Side-chain replacements in a minibinder against glycine cleavage system H protein

The target was the glycine cleavage system H protein of Anaeromyxobacter dehalogenans.

Target sequence: MEIPEDLRYTREHEWARRKGSAIVVGITDFAQQQLGDVVYVELPDVGDPVKKGESFGVVESTKAVSELFAPISGKVIEVNDPLSDAPETINEDPYEEGWMITIEPSDPKDLEALMDAAAYKAFVEEQE

Starting minibinder: GERERLVRRAKADLEREFGPEFERIKSDPSVTGAEKRRFYKKAYHALRGRYPHEVFVEFMLWLLAQ

The two are predicted to dock like this:
């Protein structure tokens, strides 16, 4: 299970990466392992508002359907459109090609409230 | 068997309900990625829940391969 040191994490297993003034979002290696093979992903449109802790999308796998929760509030400025045609990219490369949306945050400091890698690792281990 | 029959029904349901739009998505080079996403979203929500989960997953894999 891979947990990159430079990311921030939610209790719902989303990751957040700083990219300039924007925040890139996806799901963790742990999450994709728990889901199994992803067959459908539903993402918002560019321009849509997102609110911390509320659903921004859906993922369905061979084993489960799960909502995707926004790690921070803001506006969607980029969507990984290719995932619609190749949702298995989420399983194959969750931290790079498997990114989902980019958010222009309402408050850039909101990222600092999320779990770091050590906290997320402890959180995942506590659930097992 | 029953699963194969239901997968064929799902494909037929897609063609009956979304045939012209599906053909445009497949064949029109002017279709954007965002338009494709909206189509898959409509088809997913219209058809999800009509079939056993394993049937729907097999249908979705077929759809993605088109």
């Amino acid at each position: 299970m891979e947990i990159p040191e430079d990311l921030r994490y939610t209790r719902e297993h989303e990751w957040a990466r700083r990219k300039g003034s924007a925040i890139v979002v996806g799901i963790t290696d742990f999450a994709q392992q728990q889901l199994g093979d992803v067959v459908y992903v539903e993402l918002p449109d560019v321009g849509d508002p997102v609110k911390k802790g509320e659903s921004f999308g859906v993922v369905e796998s061979t084993k489960a359907v799960s909502e995707l929760f926004a790690p921070i509030s803001g506006k969607v400025i980029e969507v990984n459109d290719p995932l619609s045609d190749a949702p298995e990219t989420i399983n194959e490369d969750p931290y790079e090609e498997g990114w989902m949306i980019t958010i222009e945050p309402s408050d850039p400091k909101d990222l600092e409230a999320l779990m770091d890698a050590a906290a997320y690792k402890a959180f995942v281990e506590e659930q097992e | 068997g029953e699963r194969e029959r239901l997968v064929r029904r799902a494909k037929a349901d897609l063609e009956r309900e979304f045939g012209p739009e599906f053909e445009r998505i497949k064949s029109d080079p002017s279709v954007t990625g965002a338009e494709k996403r909206r189509f898959y979203k409509k088809a997913y929500h219209a058809l999800r829940g009509r079939y056993p989960h394993e049937v729907f997953v097999e249908f979705m894999l077929w759809l993605l391969a088109q």

Every structure and every verdict on binding was computed, not measured.

The first mutant, Tyr44Val, replaced a tyrosine in binder helix 2 that lay against target Tyr40 and Glu60 and hydrogen-bonded to the latter. The result was a predicted loss. No reliable binding mode emerged, perhaps because valine was too short to reach these partners.

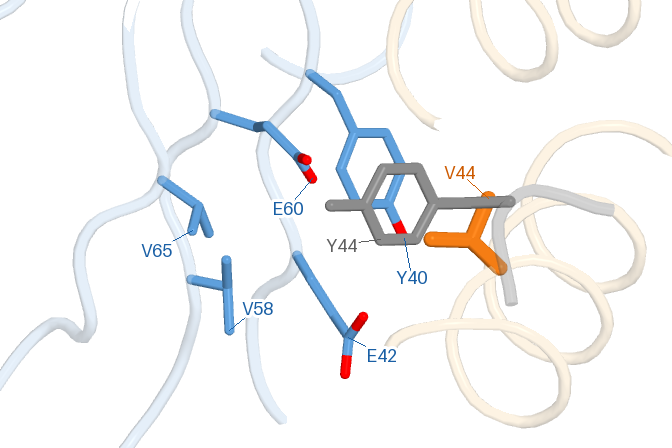
Tyr44Val, with the old side chain gray, the new one orange, and target residues, including Tyr40 and Glu60, blue. In every panel, a dashed line is a polar contact in that particular model; only those that persist from model to model count as bonds in the text.

Lys11Arg + Ala12Glu + His45Arg changed two helix 1 residues without lasting target contacts and a histidine hydrogen-bonded to target Glu42. A predicted loss followed. The complex could not be modelled with confidence, and no single replacement could be blamed.

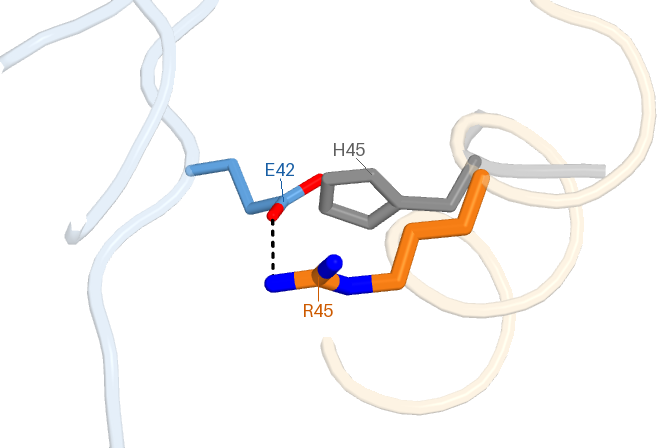
His45Arg near target Glu42, with the old binder laid onto the new pose.

Ala34His altered a helix 2 alanine that only grazed target Asp81. It gave a predicted loss, leaving the starting design as the running best. The mutant's placement was uncertain, so its contacts offered no explanation.

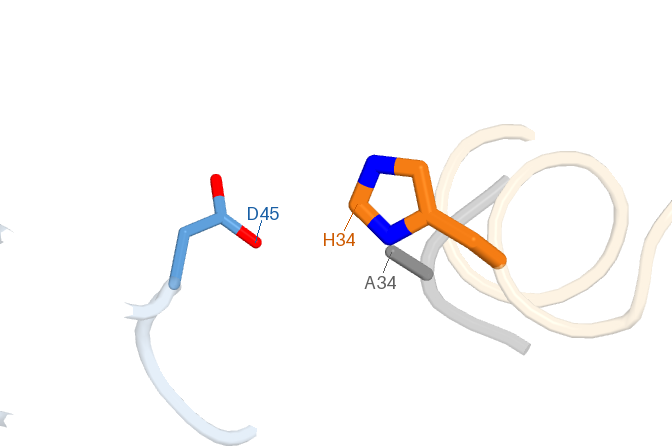
Ala34His beside target Asp45.

In Arg38His + Leu64Asn, the arginine had no regular partner, while the leucine, in helix 3, rested on target Val39, Asp85 and Pro87. The pair brought a large predicted gain and became the running best. His38 hydrogen-bonded to target Asp45, and Asn64 to the backbone of target Val39 while still touching Pro87. The backbone of binder Ala34 also bonded to target Asp81. These added hydrogen bonds probably helped, though the two replacements' shares could not be separated.

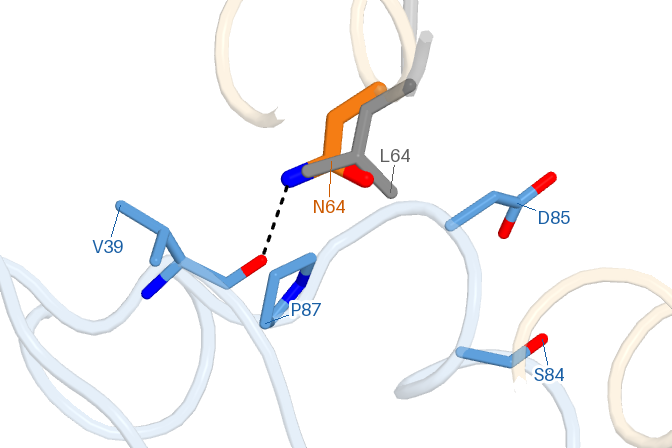
Leu64Asn among target Val39, Ser84, Asp85 and Pro87.

Ala34Lys + Tyr40Lys + Phe56Met changed that alanine, a tyrosine lying against target Ser84 and Asp85, and a phenylalanine without stable target contacts. A predicted gain made this the running best. Lys40 hydrogen-bonded to the backbone of target Ser84 and formed a salt bridge with Asp85, whereas Lys34 only brushed the target and Met56 stayed unengaged. Added positive charge plausibly suited this acidic surface, although none of the three was tested alone.

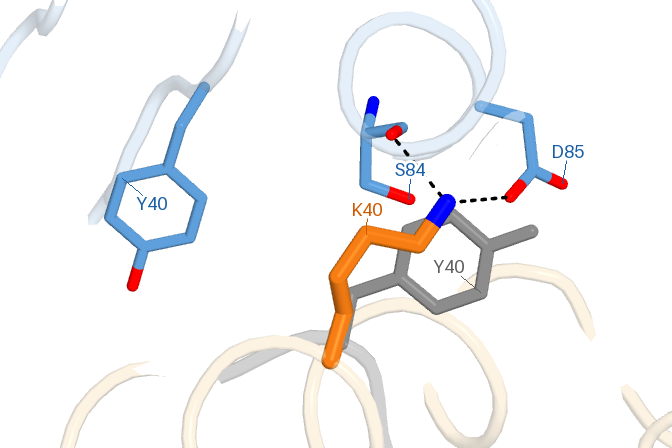
Binder Tyr40Lys with target Tyr40, Ser84 and Asp85.

Tyr44Ile returned to the tyrosine that touched target Tyr40 and hydrogen-bonded to Glu60. The prediction hardly moved, and the running best stood. Ile44 lost the hydrogen bond but still met target Tyr40, while binder Met60 reached Glu60. Hydrophobic contact may have sufficed here, though the comparison with valine was imperfect because the rest of the binder had changed.

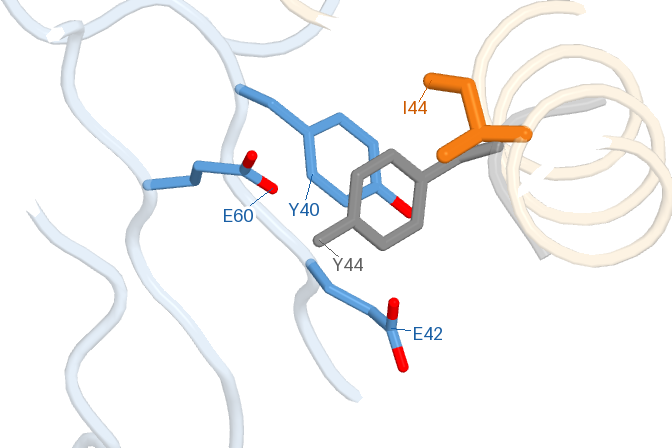
Tyr44Ile facing target Tyr40, Glu42 and Glu60.

Asn64Arg replaced the asparagine that bonded to the backbone of target Val39 and touched Pro87. The predicted loss was large. Arg64 lay against target Asp85 and Pro87 and paired with Glu88, but the backbone bond vanished, as did the salt bridge from binder Lys41 to target Glu42. A short amide that could address the backbone apparently fitted better than a long cation.

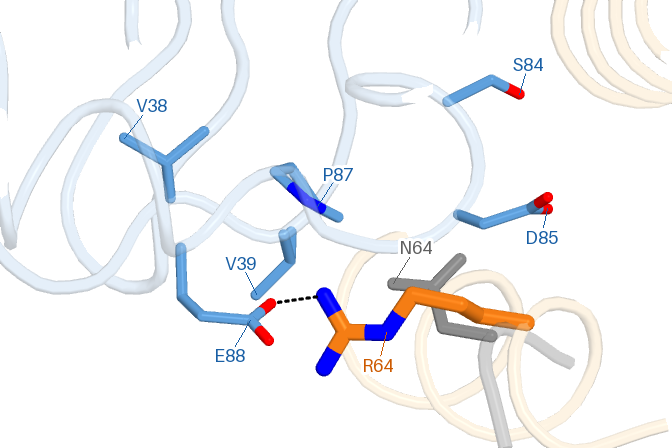
Asn64Arg with target Val39, Asp85, Pro87 and Glu88.

Lys34Tyr exchanged a lysine in glancing contact with target Asp45 and Asp81. Predicted binding was essentially unchanged, and the replacement was not kept. Tyr34 settled against target Asp45, a contact possibly offset by packing lost at target Ser84 and Glu42.

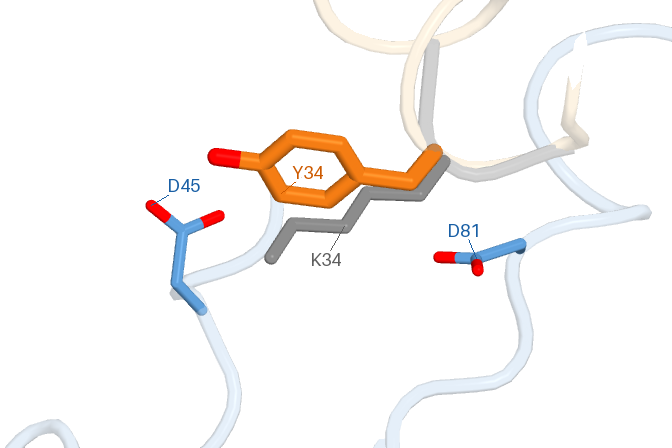
Lys34Tyr beside target Asp45 and Asp81.

Lys34Asn put a small amide in place of the same loosely engaged lysine. With neither a predicted gain nor a loss, lysine stayed. Asn34 bonded to target Asp81 through its own backbone, as alanine had. The position seemed not to need a charge, and the earlier histidine result remained unexplained.

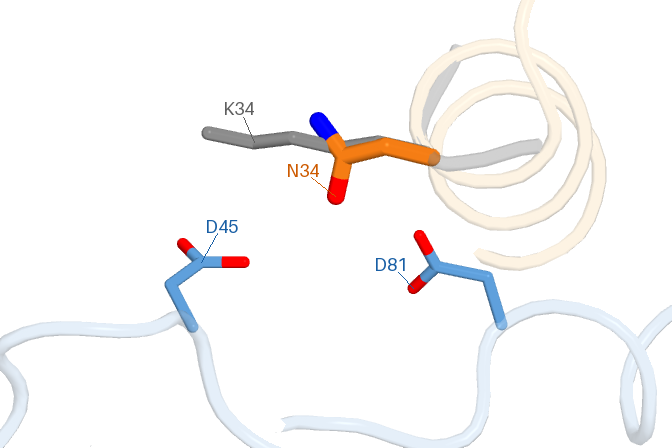
Lys34Asn beside target Asp45 and Asp81.

Arg48Ser replaced a helix 2 arginine that formed a salt bridge with target Glu60. It yielded a slight predicted gain and entered the running best. Ser48 found no lasting partner, so the contacts did not explain the gain. The bridge may have been worth little, since binder Tyr44 and His53 already served that carboxylate.

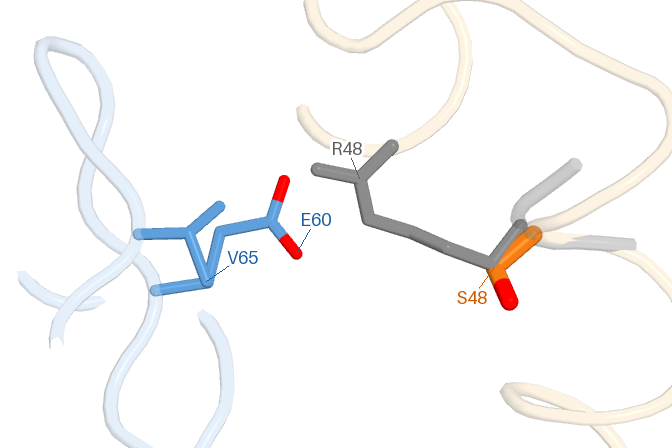
Arg48Ser near target Glu60 and Val65.

Arg37Met changed a helix 2 arginine that hydrogen-bonded to the backbone of target Leu43 and Pro44, paired with Asp45 and Asp81, and touched Val79 and Ser84. A large predicted loss resulted. Met37 lay against target Leu43, Asp81 and Ser84 but made none of the polar bonds. The site evidently favored a guanidinium group, which can satisfy backbone carbonyls and carboxylates at once.

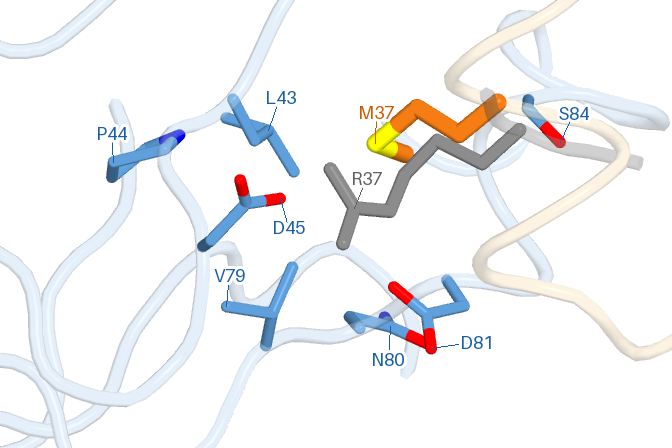
Arg37Met among target Leu43, Pro44, Asp45, Val79, Asp81 and Ser84.

His45Arg, now alone, replaced the histidine that touched and hydrogen-bonded to target Glu42. The prediction stayed level, and histidine was retained. Arg45 formed a salt bridge with the same glutamate, apparently an even trade. This hinted that the earlier triple mutant had suffered from its helix 1 replacements or its different background.

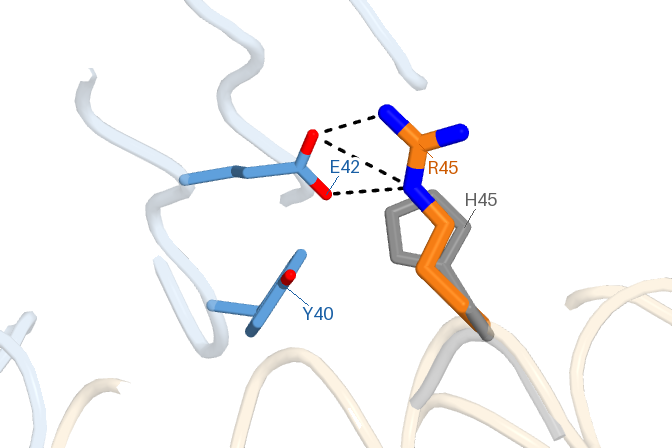
His45Arg with target Tyr40 and Glu42.

His53Glu altered a helix 3 histidine that hydrogen-bonded to target Glu60 and the backbone of Ser61. This caused a large predicted loss. No dependable complex was obtained, and a likely reason was that a hydrogen-bond donor had become a negative charge facing target Glu60.

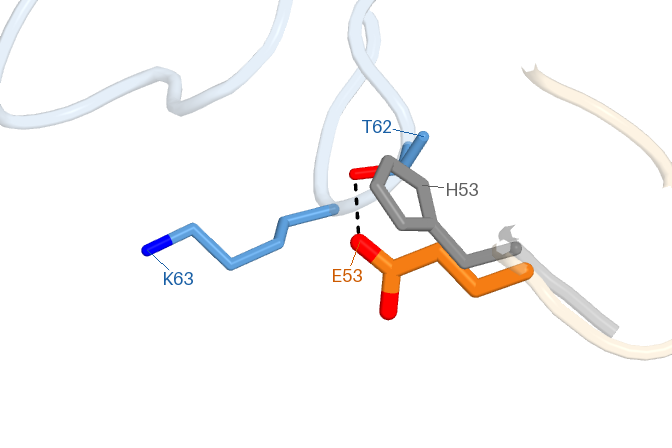
His53Glu near target Thr62 and Lys63, with the old binder laid onto the new pose.

Arg37Phe + Lys40Tyr + Lys41Phe substituted aromatic rings for the arginine held by target Asp45 and Asp81, the lysine paired with Asp85, and the lysine resting on Glu42. The mutant showed a large predicted loss. It could not be placed reliably, plausibly because three cations had been withdrawn from an acidic surface. Losing Arg37 alone might have been enough.

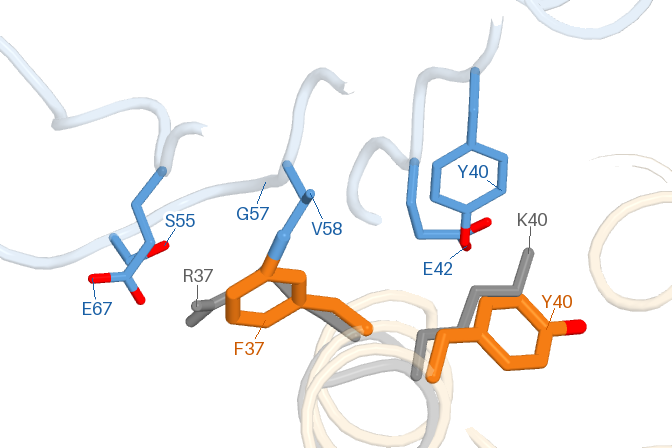
Arg37Phe + Lys40Tyr near target Tyr40, Glu42, Val58 and Glu67, with the old binder laid onto the new pose.

Lys36Tyr replaced a helix 2 lysine that formed a salt bridge with target Asp85. The outcome was a large predicted loss. Tyr36 leaned on target Ser84 and Asp85, and binder Lys40 also lost its bridge to that aspartate. Ring packing seemed a poor substitute for the two ion pairs.

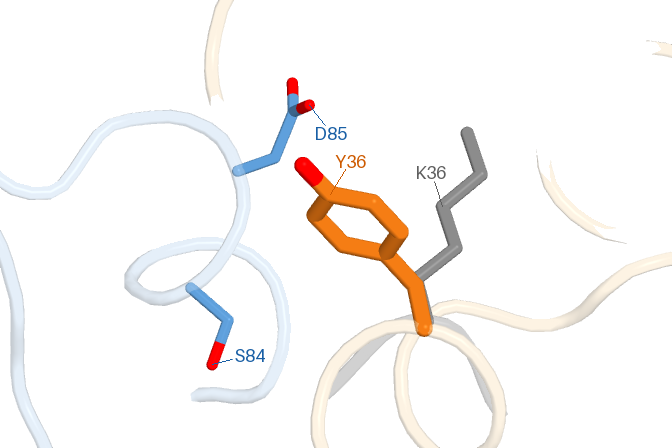
Lys36Tyr beside target Ser84 and Asp85.

Lys34Arg + Lys36Tyr + Lys41Tyr changed lysines that respectively skimmed target Asp81, paired with Asp85 and touched Glu42. Together they produced a predicted loss. Arg34 formed a salt bridge with target Asp45, Tyr36 hydrogen-bonded to Asp85, and Tyr41 met target Tyr40 and Glu42 while bonding to the backbone of Leu43. These contacts may have partly compensated, since the setback was smaller than with Lys36Tyr alone.

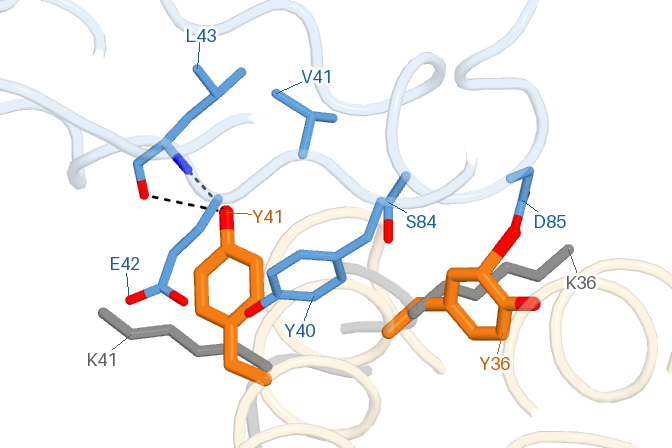
Lys36Tyr + Lys41Tyr with target Tyr40, Glu42, Leu43, Ser84 and Asp85.

Arg3Leu changed a helix 1 residue with no persistent target contact. A slight predicted gain carried it into the running best. Leu3 did not engage the target either, leaving the gain unexplained by contacts.

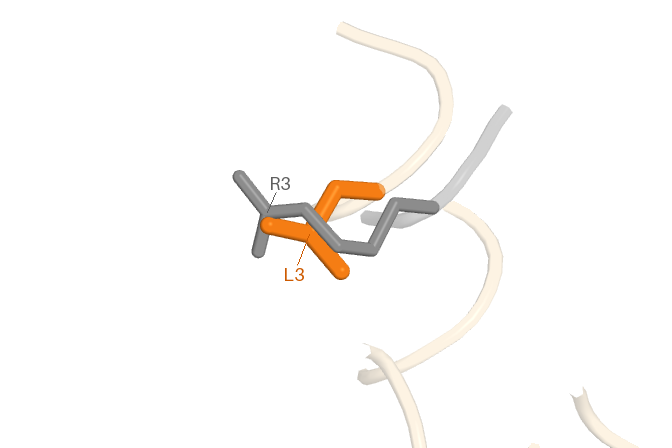
Arg3Leu, with no target residue close enough to be drawn.

Lys41Asn + His45Tyr replaced two partners of target Glu42, the first joined to it by a salt bridge and the second by a hydrogen bond. The pair led to a predicted loss and was not kept. Tyr45 preserved the hydrogen bond, while Asn41 bonded to target Tyr40 instead. The missing ion pair was a plausible cause, though neither replacement was isolated.

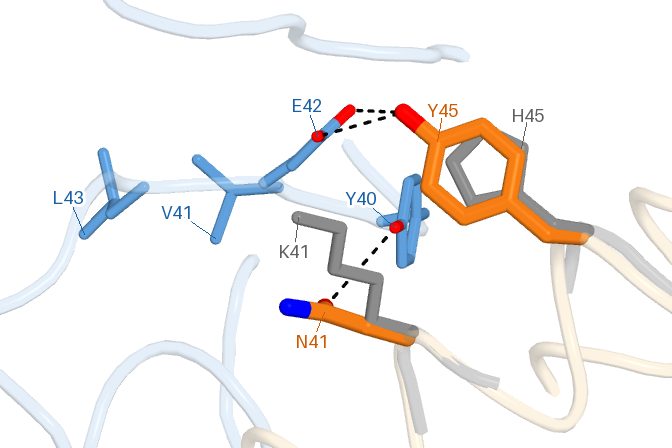
Lys41Asn + His45Tyr with target Tyr40, Val41, Glu42 and Leu43.

The best design overall carried Arg3Leu + Ala34Lys + Arg38His + Tyr40Lys + Arg48Ser + Phe56Met + Leu64Asn. It showed a large predicted gain over the start, with a confidently modelled interface.

Final sequence: GELERLVRRAKADLEREFGPEFERIKSDPSVTGKEKRHFKKKAYHALSGRYPHEVMVEFMLWLNAQ

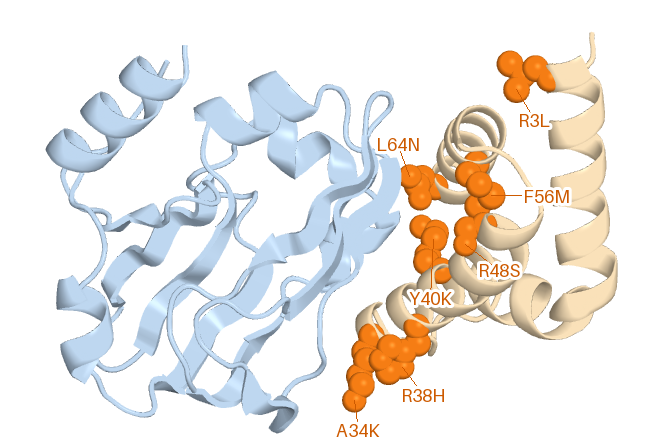
The whole final complex, with the target pale blue, the binder pale orange, and side chains that differ from the start as orange spheres.

The predictions favored a binder that met this acidic target with cations and hydrogen-bond donors. On helix 2, that meant arginine at 37 for target Asp45, Asp81 and the nearby backbone, lysines at 36 and 40 near Asp85, and histidine at 38 for Asp45. Target Glu42 was best served by lysine at binder position 41, with histidine or arginine at 45. On helix 3, the favored residues were histidine at 53 for target Glu60 and asparagine at 64 for the backbone of Val39.

Hydrophobic contact centered on target Val39 and Tyr40, which were covered by tyrosine or isoleucine at binder position 44 and by binder Val57, Met60 and Leu61, three residues never varied. Binder position 48 needed no salt bridge, and position 34 accepted lysine, tyrosine or asparagine. Histidine at 34 and valine at 44 were disfavored in the starting design. Above all, the predictions argued against an acid at 53, an arginine at 64, and trading the charges at 36 or 37 for aromatic or nonpolar packing.